Designing a minibinder for a Campylobacterales TOBE domain protein

How can a small protein cover a surface where nonpolar side chains lie among charges and exposed backbone? Burying nonpolar groups is generally favorable, but each polar group that loses its water needs a new partner. This is the problem posed by the target, a TOBE domain-containing protein from Campylobacterales.

The target sequence, which may be one domain of the protein: MKTSARNELKGTISEIKTGQINSEVVLSIGSGIVIKSVITNESVDEMELSVGDTAYAIIKAPFVMVAKDKPTNISTRNIIETKVTEVKNGMVNSELKLAMGSQTLTAVITEDAVEDLHFNVGDTVYALIKANFIILAK

The starting minibinder, 93 residues long: SNRALVLNMISMMANAPQLEPKEVKEMMEDFAEDFKSLKKAAGSGSGMSVKFTKEPTSKGEKITLELSYENYSASNVLDGDTLVVKVEKLKSQ

All structures and outcomes here come from computational predictions of the interface, and none is confirmed by experiment. Each trial mutates the working design, meaning the best binder so far, and is compared with it. Mutations are always in the binder, and target residues are labelled as such.

1. Q: Binder L7 rests on target L117, and S11 hydrogen bonds to the backbone of target T110. N2 grazes target T72, and R3 grazes target D116 and L117. What do N2S, R3Y, L7F and S11R do together? A: The modelled interface deteriorates sharply, and the binder can no longer be placed reliably. Larger side chains may crowd its first helix against the target, but no single mutation can be blamed. The starting design stays.

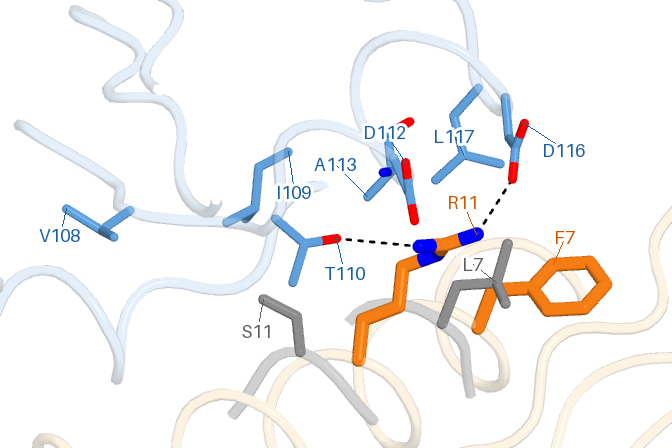
S11R and L7F near target T110, D116 and L117, with old side chains gray, new ones orange and target residues blue. Dashes in these pictures mark polar contacts in a single prediction; the text follows the consensus of the predictions, so the two can differ.

2. Q: Binder S58 lies in a loop with no lasting target contact. Does S58D matter? A: It is predicted to be neutral and is not kept. The aspartate also finds no partner, which probably explains the result.

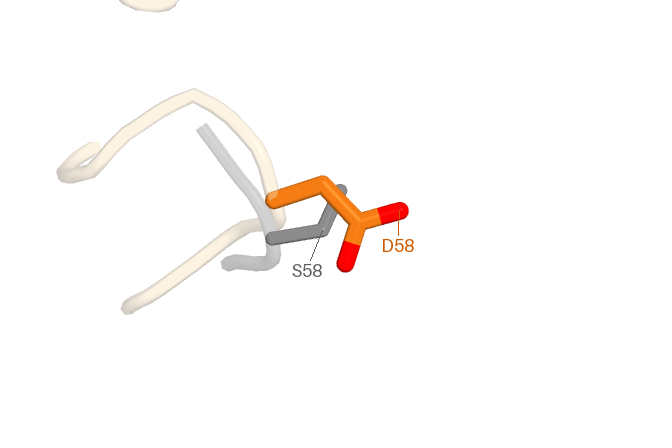
S58D, with no target residue near enough to show.

3. Q: Binder R3 brushes target D116 and L117, L5 lies against target P71 and I74, E23 forms a salt bridge with target K60, and Y72 touches target D112 and hydrogen bonds to target D116. What follows from R3I, L5H, E23P and Y72F? A: The set is predicted to be strongly deleterious and is dropped. No dependable complex emerges. Proline may disturb the second helix, and phenylalanine lacks tyrosine's bonding hydroxyl, but these effects cannot be separated.

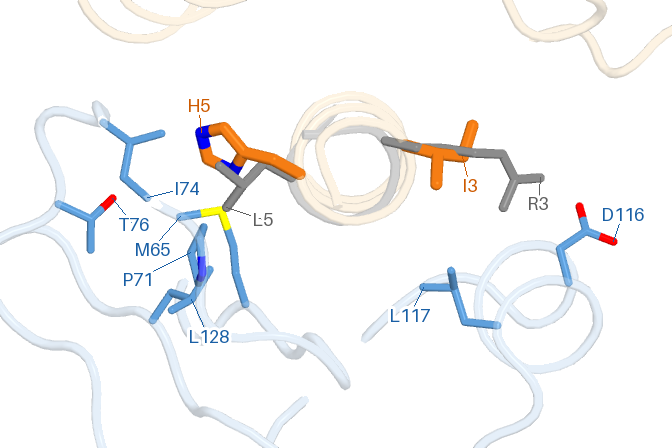
L5H and R3I with target P71, I74, D116 and L117.

4. Q: Binder A4 sits against target A67, S37 and L38 skim target N73, and Y72 meets target D112 and D116. How do A4L, S37I, L38F and Y72W fare? A: The modelled interface deteriorates greatly, so the working design stands. The binder's placement becomes uncertain, perhaps because all four mutations add bulk.

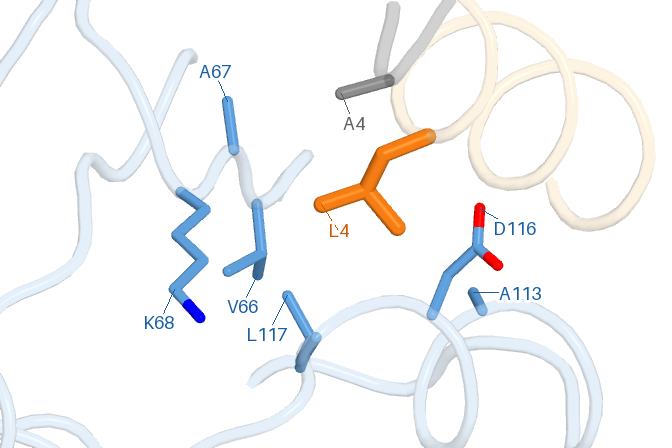
A4L beside target A67, K68 and L117.

5. Q: Binder N15 touches target P62 and hydrogen bonds to target N93, Q18 bonds to target S4, L19 leans on target F63, and E88 has no steady partner. What about N15A, Q18D, L19F and E88K? A: They are predicted to be highly deleterious and are discarded. F19 reaches both target P62 and F63, but A15 and D18 lose their predecessors' hydrogen bonds, a plausible cost. K88 remains out of contact.

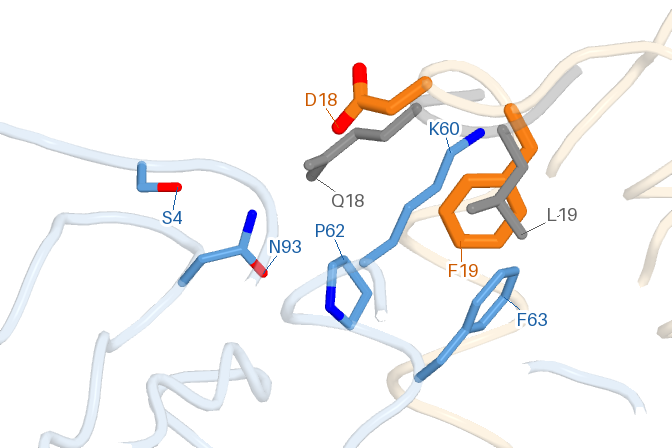
Q18D and L19F among target S4, K60, P62 and F63.

6. Q: Binder A4, early in the first helix, contacts target A67. What does A4E do? A: The modelled interface improves, and A4E joins the working design. The glutamate lies along target A67, K68, D69 and L117 and hydrogen bonds to the backbone of target K68 and D69. These gains appear to outweigh the nearby negative charge of target D69.

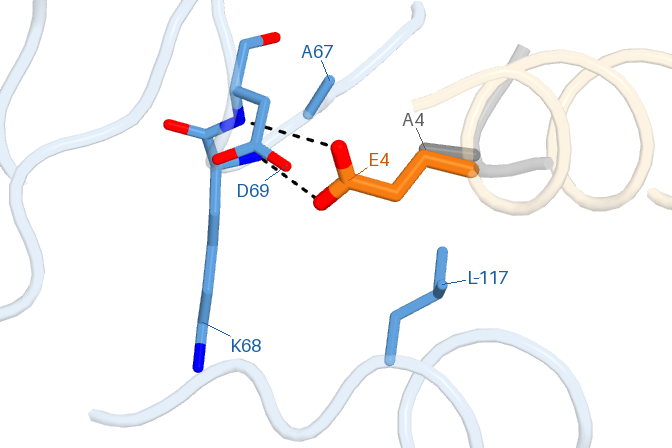
A4E with target A67, K68, D69 and L117.

7. Q: Binder L7 makes a nonpolar contact with target L117. How does L7Y compare? A: The modelled interface holds about level, and leucine stays. Tyrosine also reaches target D116, while binder Y72 loses its packing against target D112, so gains and losses may cancel.

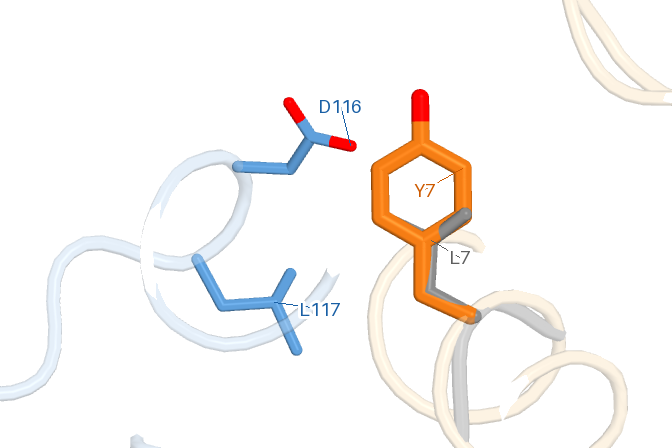
L7Y next to target D116 and L117.

8. Q: Binder N8 touches target M65 and hydrogen bonds to the backbone of target V66. What is the effect of N8I? A: It is predicted to be neutral and is not adopted. Isoleucine gives up the bond but nestles among target M65, V66, I109, L117 and F119. Nonpolar burial seems to substitute for the polar link.

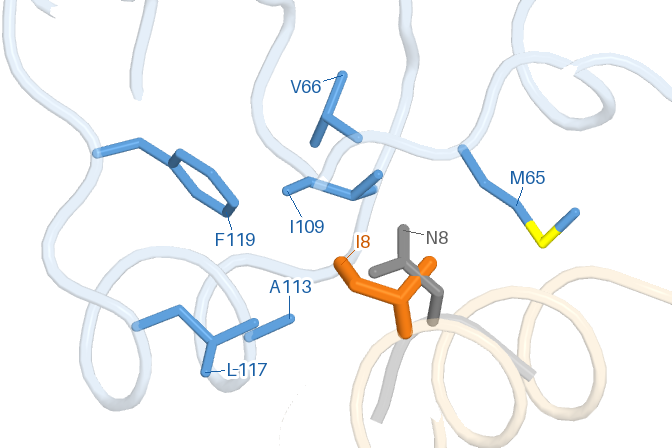
N8I amid target M65, V66, I109, L117 and F119.

9. Q: Binder E4 bonds to the backbone of target K68 and D69, while E23, D34 and K89 form salt bridges with target K60, K130 and D116, respectively. What happens with E4D, E23D, D34E and K89E? A: The modelled interface deteriorates severely, and none is kept. No reliable arrangement is found. Three mutations preserve charge but alter reach, and K89E may turn attraction to an acidic target helix into repulsion.

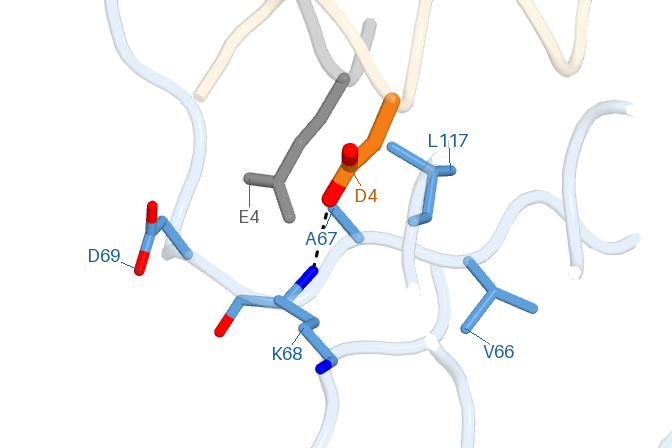
E4D near target A67, K68 and D69.

10. Q: In the second helix, binder D30 lies against target K130 and hydrogen bonds to target N132. Does D30E make a difference? A: The modelled interface is essentially unchanged, so D30 remains. Glutamate keeps both contacts and adds a salt bridge to target K130, whose value may be offset by the cost of ordering a longer side chain.

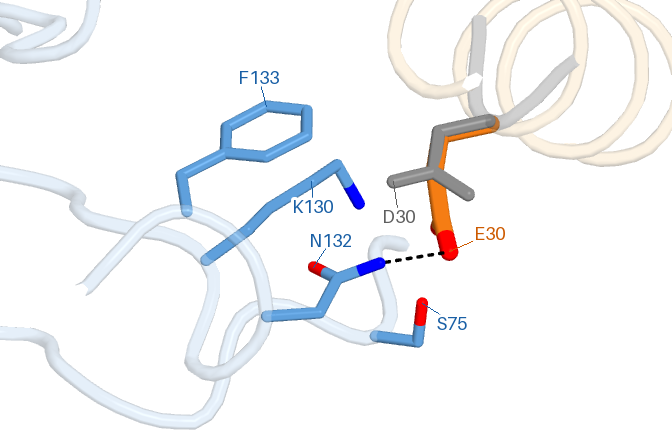
D30E with target S75, K130, N132 and F133.

11. Q: Binder S1, E20 and S37 lightly touch target D69, K60 and N73, respectively, and E4 bonds to the backbone of target K68 and D69. What comes of S1G, E4Q, E20R and S37A? A: The combination is predicted to be strongly deleterious and is set aside. Q4 still bonds to both target residues, but no longer to the backbone of D69. R20 puts a positive charge near target K60, while G1 and A37 lose contact. Repulsion and poorer backbone bonding could both contribute.

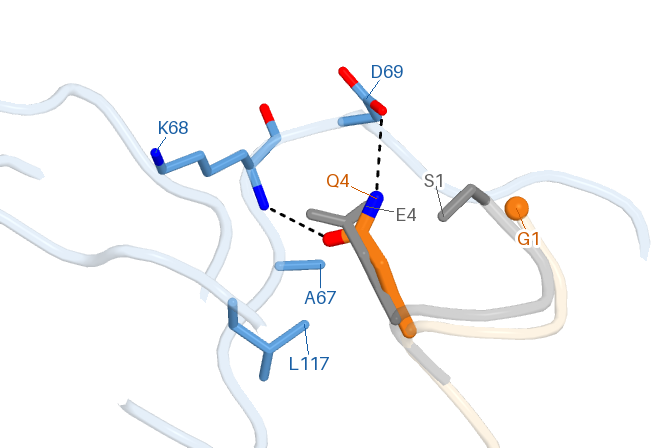
E4Q and S1G beside target A67, K68 and D69.

12. Q: Binder Q18, at the end of the first helix, now rests on target S4 and P62. What does Q18D do alone? A: The modelled interface deteriorates, and glutamine stays. Aspartate only grazes target T3 and K60, suggesting that it is too short to hold the old contacts. This may account for part of the loss in trial 5.

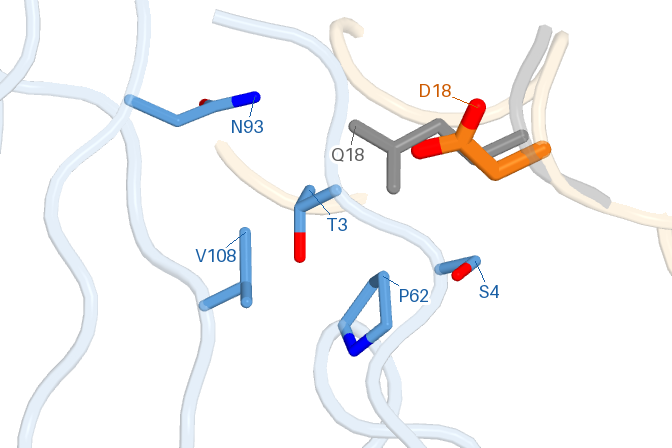
Q18D near target T3, S4 and P62.

13. Q: Binder D79, in the third strand, has no persistent target contact. What about D79E? A: It is predicted to be neutral and is left out. E79 likewise has no partner. Binder E26 gains contacts with target N132 and F133, without evident benefit.

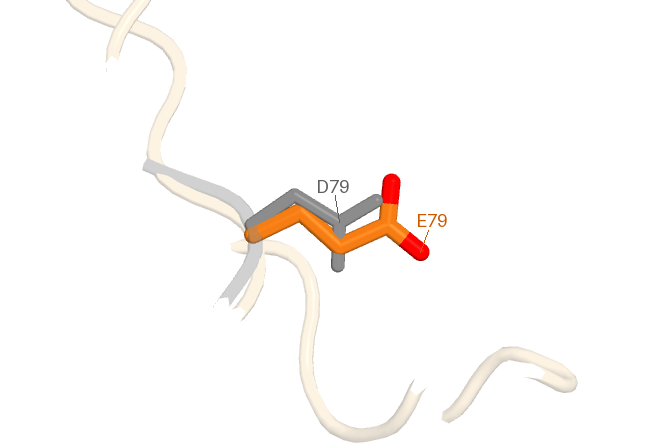
D79E, with no target residue within drawing range.

14. Q: Binder E4 bonds to target K68 and D69, M9 has no steady partner, D30 meets target K130 and N132, and K89 pairs with target D116. How do E4F, M9L, D30F and K89G fare? A: The modelled interface deteriorates steeply, and all four are dropped. The complex is too uncertain to read, but the new side chains cannot supply the old hydrogen bonds or salt bridge, a likely reason.

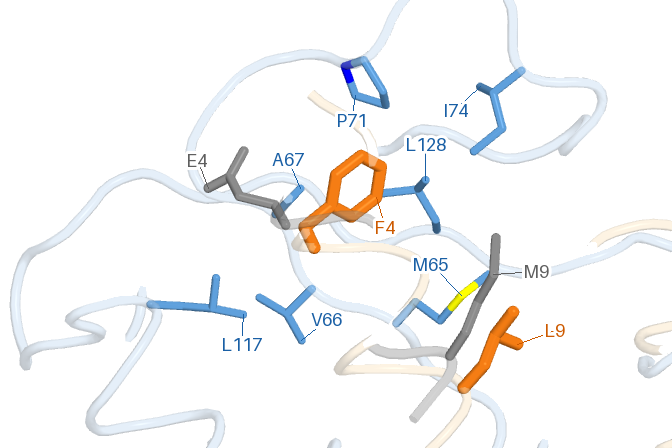
E4F and M9L with target M65, A67, I74 and L117.

15. Q: Binder M9 sits in the first helix without consistently touching the target. What does M9S change? A: The mutation is predicted to be neutral, and methionine is retained. Serine just brushes target M65, and contacts elsewhere come and go. This position seems to contribute little directly.

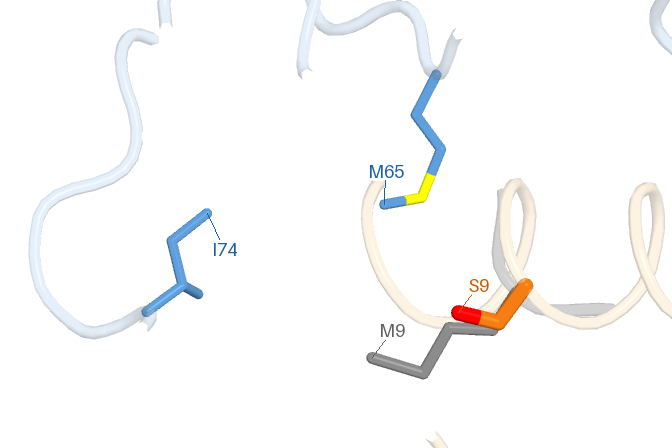
M9S near target M65 and I74.

16. Q: Binder L5 lies against target P71 and I74. What is the result of L5Y? A: It is predicted to be beneficial and enters the working design. Tyrosine keeps those contacts, reaches target M65 and L128, and hydrogen bonds to target T76. Binder S1 and N2 also gain bonds to the backbone of target D69, K70 and T72. A ring with a polar tip probably suits this nonpolar patch with its polar edge.

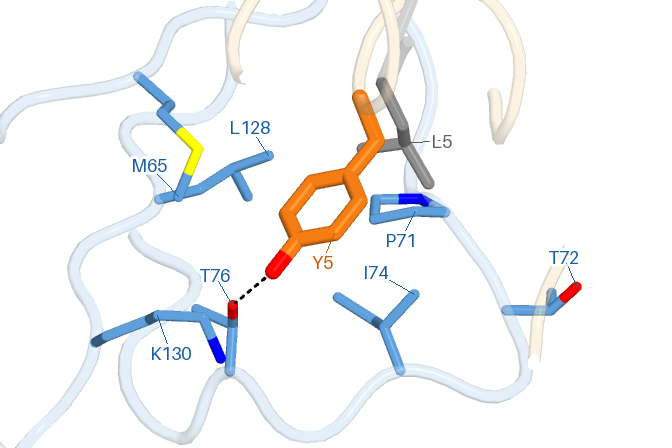
L5Y among target M65, P71, I74, T76 and L128.

17. Q: Binder L19 touches target F63, E26 touches target F133, D30 meets target K130 and N132, and S37 bonds to the backbone of target N73. What do L19F, E26A, D30S and S37T bring? A: The modelled interface improves, and all four are carried forward. F19 covers target P62 and F63, and S30 hydrogen bonds to target S75 and K130, while A26 and T37 make only glancing contacts. Aromatic packing or the new bonds may help, but neither is isolated, and L19F also appears in the losing set of trial 5.

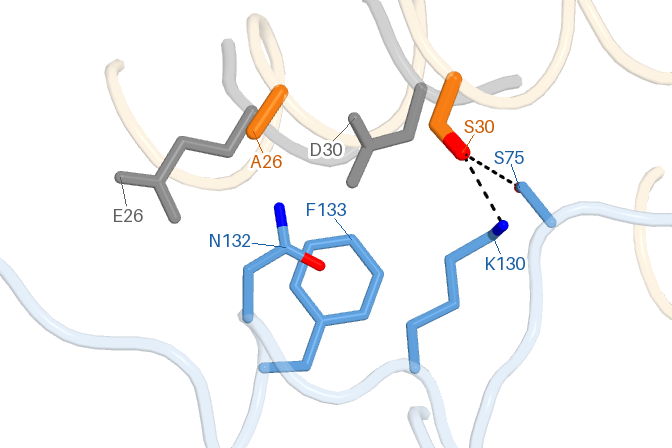
D30S and E26A with target S75, K130, N132 and F133.

18. Q: Binder S11 hydrogen bonds to the backbone of target T110. How does S11D turn out? A: It is predicted to be strongly deleterious, so serine stays. Aspartate keeps that bond and adds further contact with target T110, yet binder Y5, L7 and N15 lose interactions with target P71, L117 and N93, respectively. A larger, charged residue may displace the helix, which would also fit the set containing S11R in trial 1.

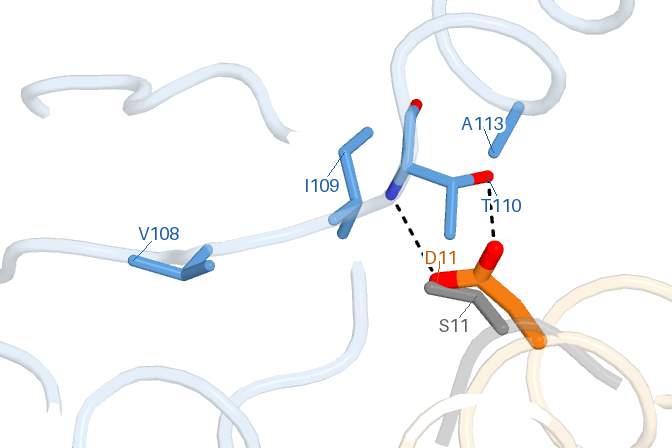
S11D beside target V108, I109, T110 and A113.

The best design carries A4E, L5Y, L19F, E26A, D30S and S37T. Its interface is confidently modelled and is predicted to be far better than the starting one.

The final sequence: SNREYVLNMISMMANAPQFEPKEVKAMMESFAEDFKTLKKAAGSGSGMSVKFTKEPTSKGEKITLELSYENYSASNVLDGDTLVVKVEKLKSQ

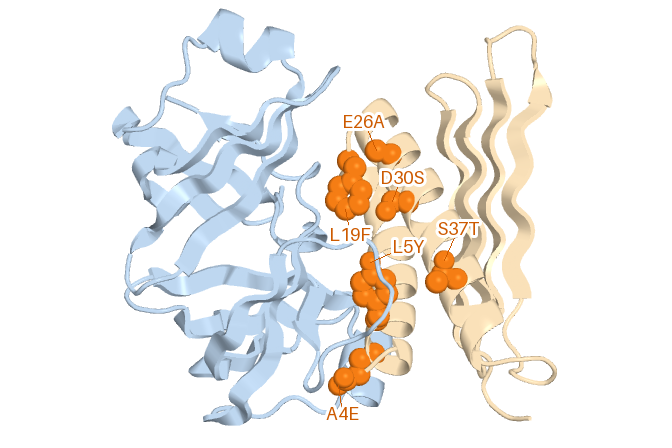
The final complex, with the target pale blue, the binder pale orange and side chains that differ from the start as orange spheres.

The predictions favor a first helix that combines nonpolar packing with hydrogen bonds to the target backbone. Single mutations give the clearest support to glutamate at binder position 4, reaching the backbone of target K68 and D69, and tyrosine at 5, spanning target M65, I74 and T76. They also favor a small serine at 11 and glutamine at 18 over aspartate. Position 7 accepts leucine or tyrosine, and position 8 asparagine or isoleucine.

With less certainty, since these positions change in groups, the predictions favor binder F19 over target P62 and F63, S30 beside target K130, and hydrogen bonding side chains at 15 and 72. They also favor keeping binder E23 and D34 opposite target lysines, and K89 opposite target E115 and D116. The clearest thing to avoid is aspartate at 11 or 18, followed by combinations that replace E4, remove those salt bridges or add bulk at several close contacts at once.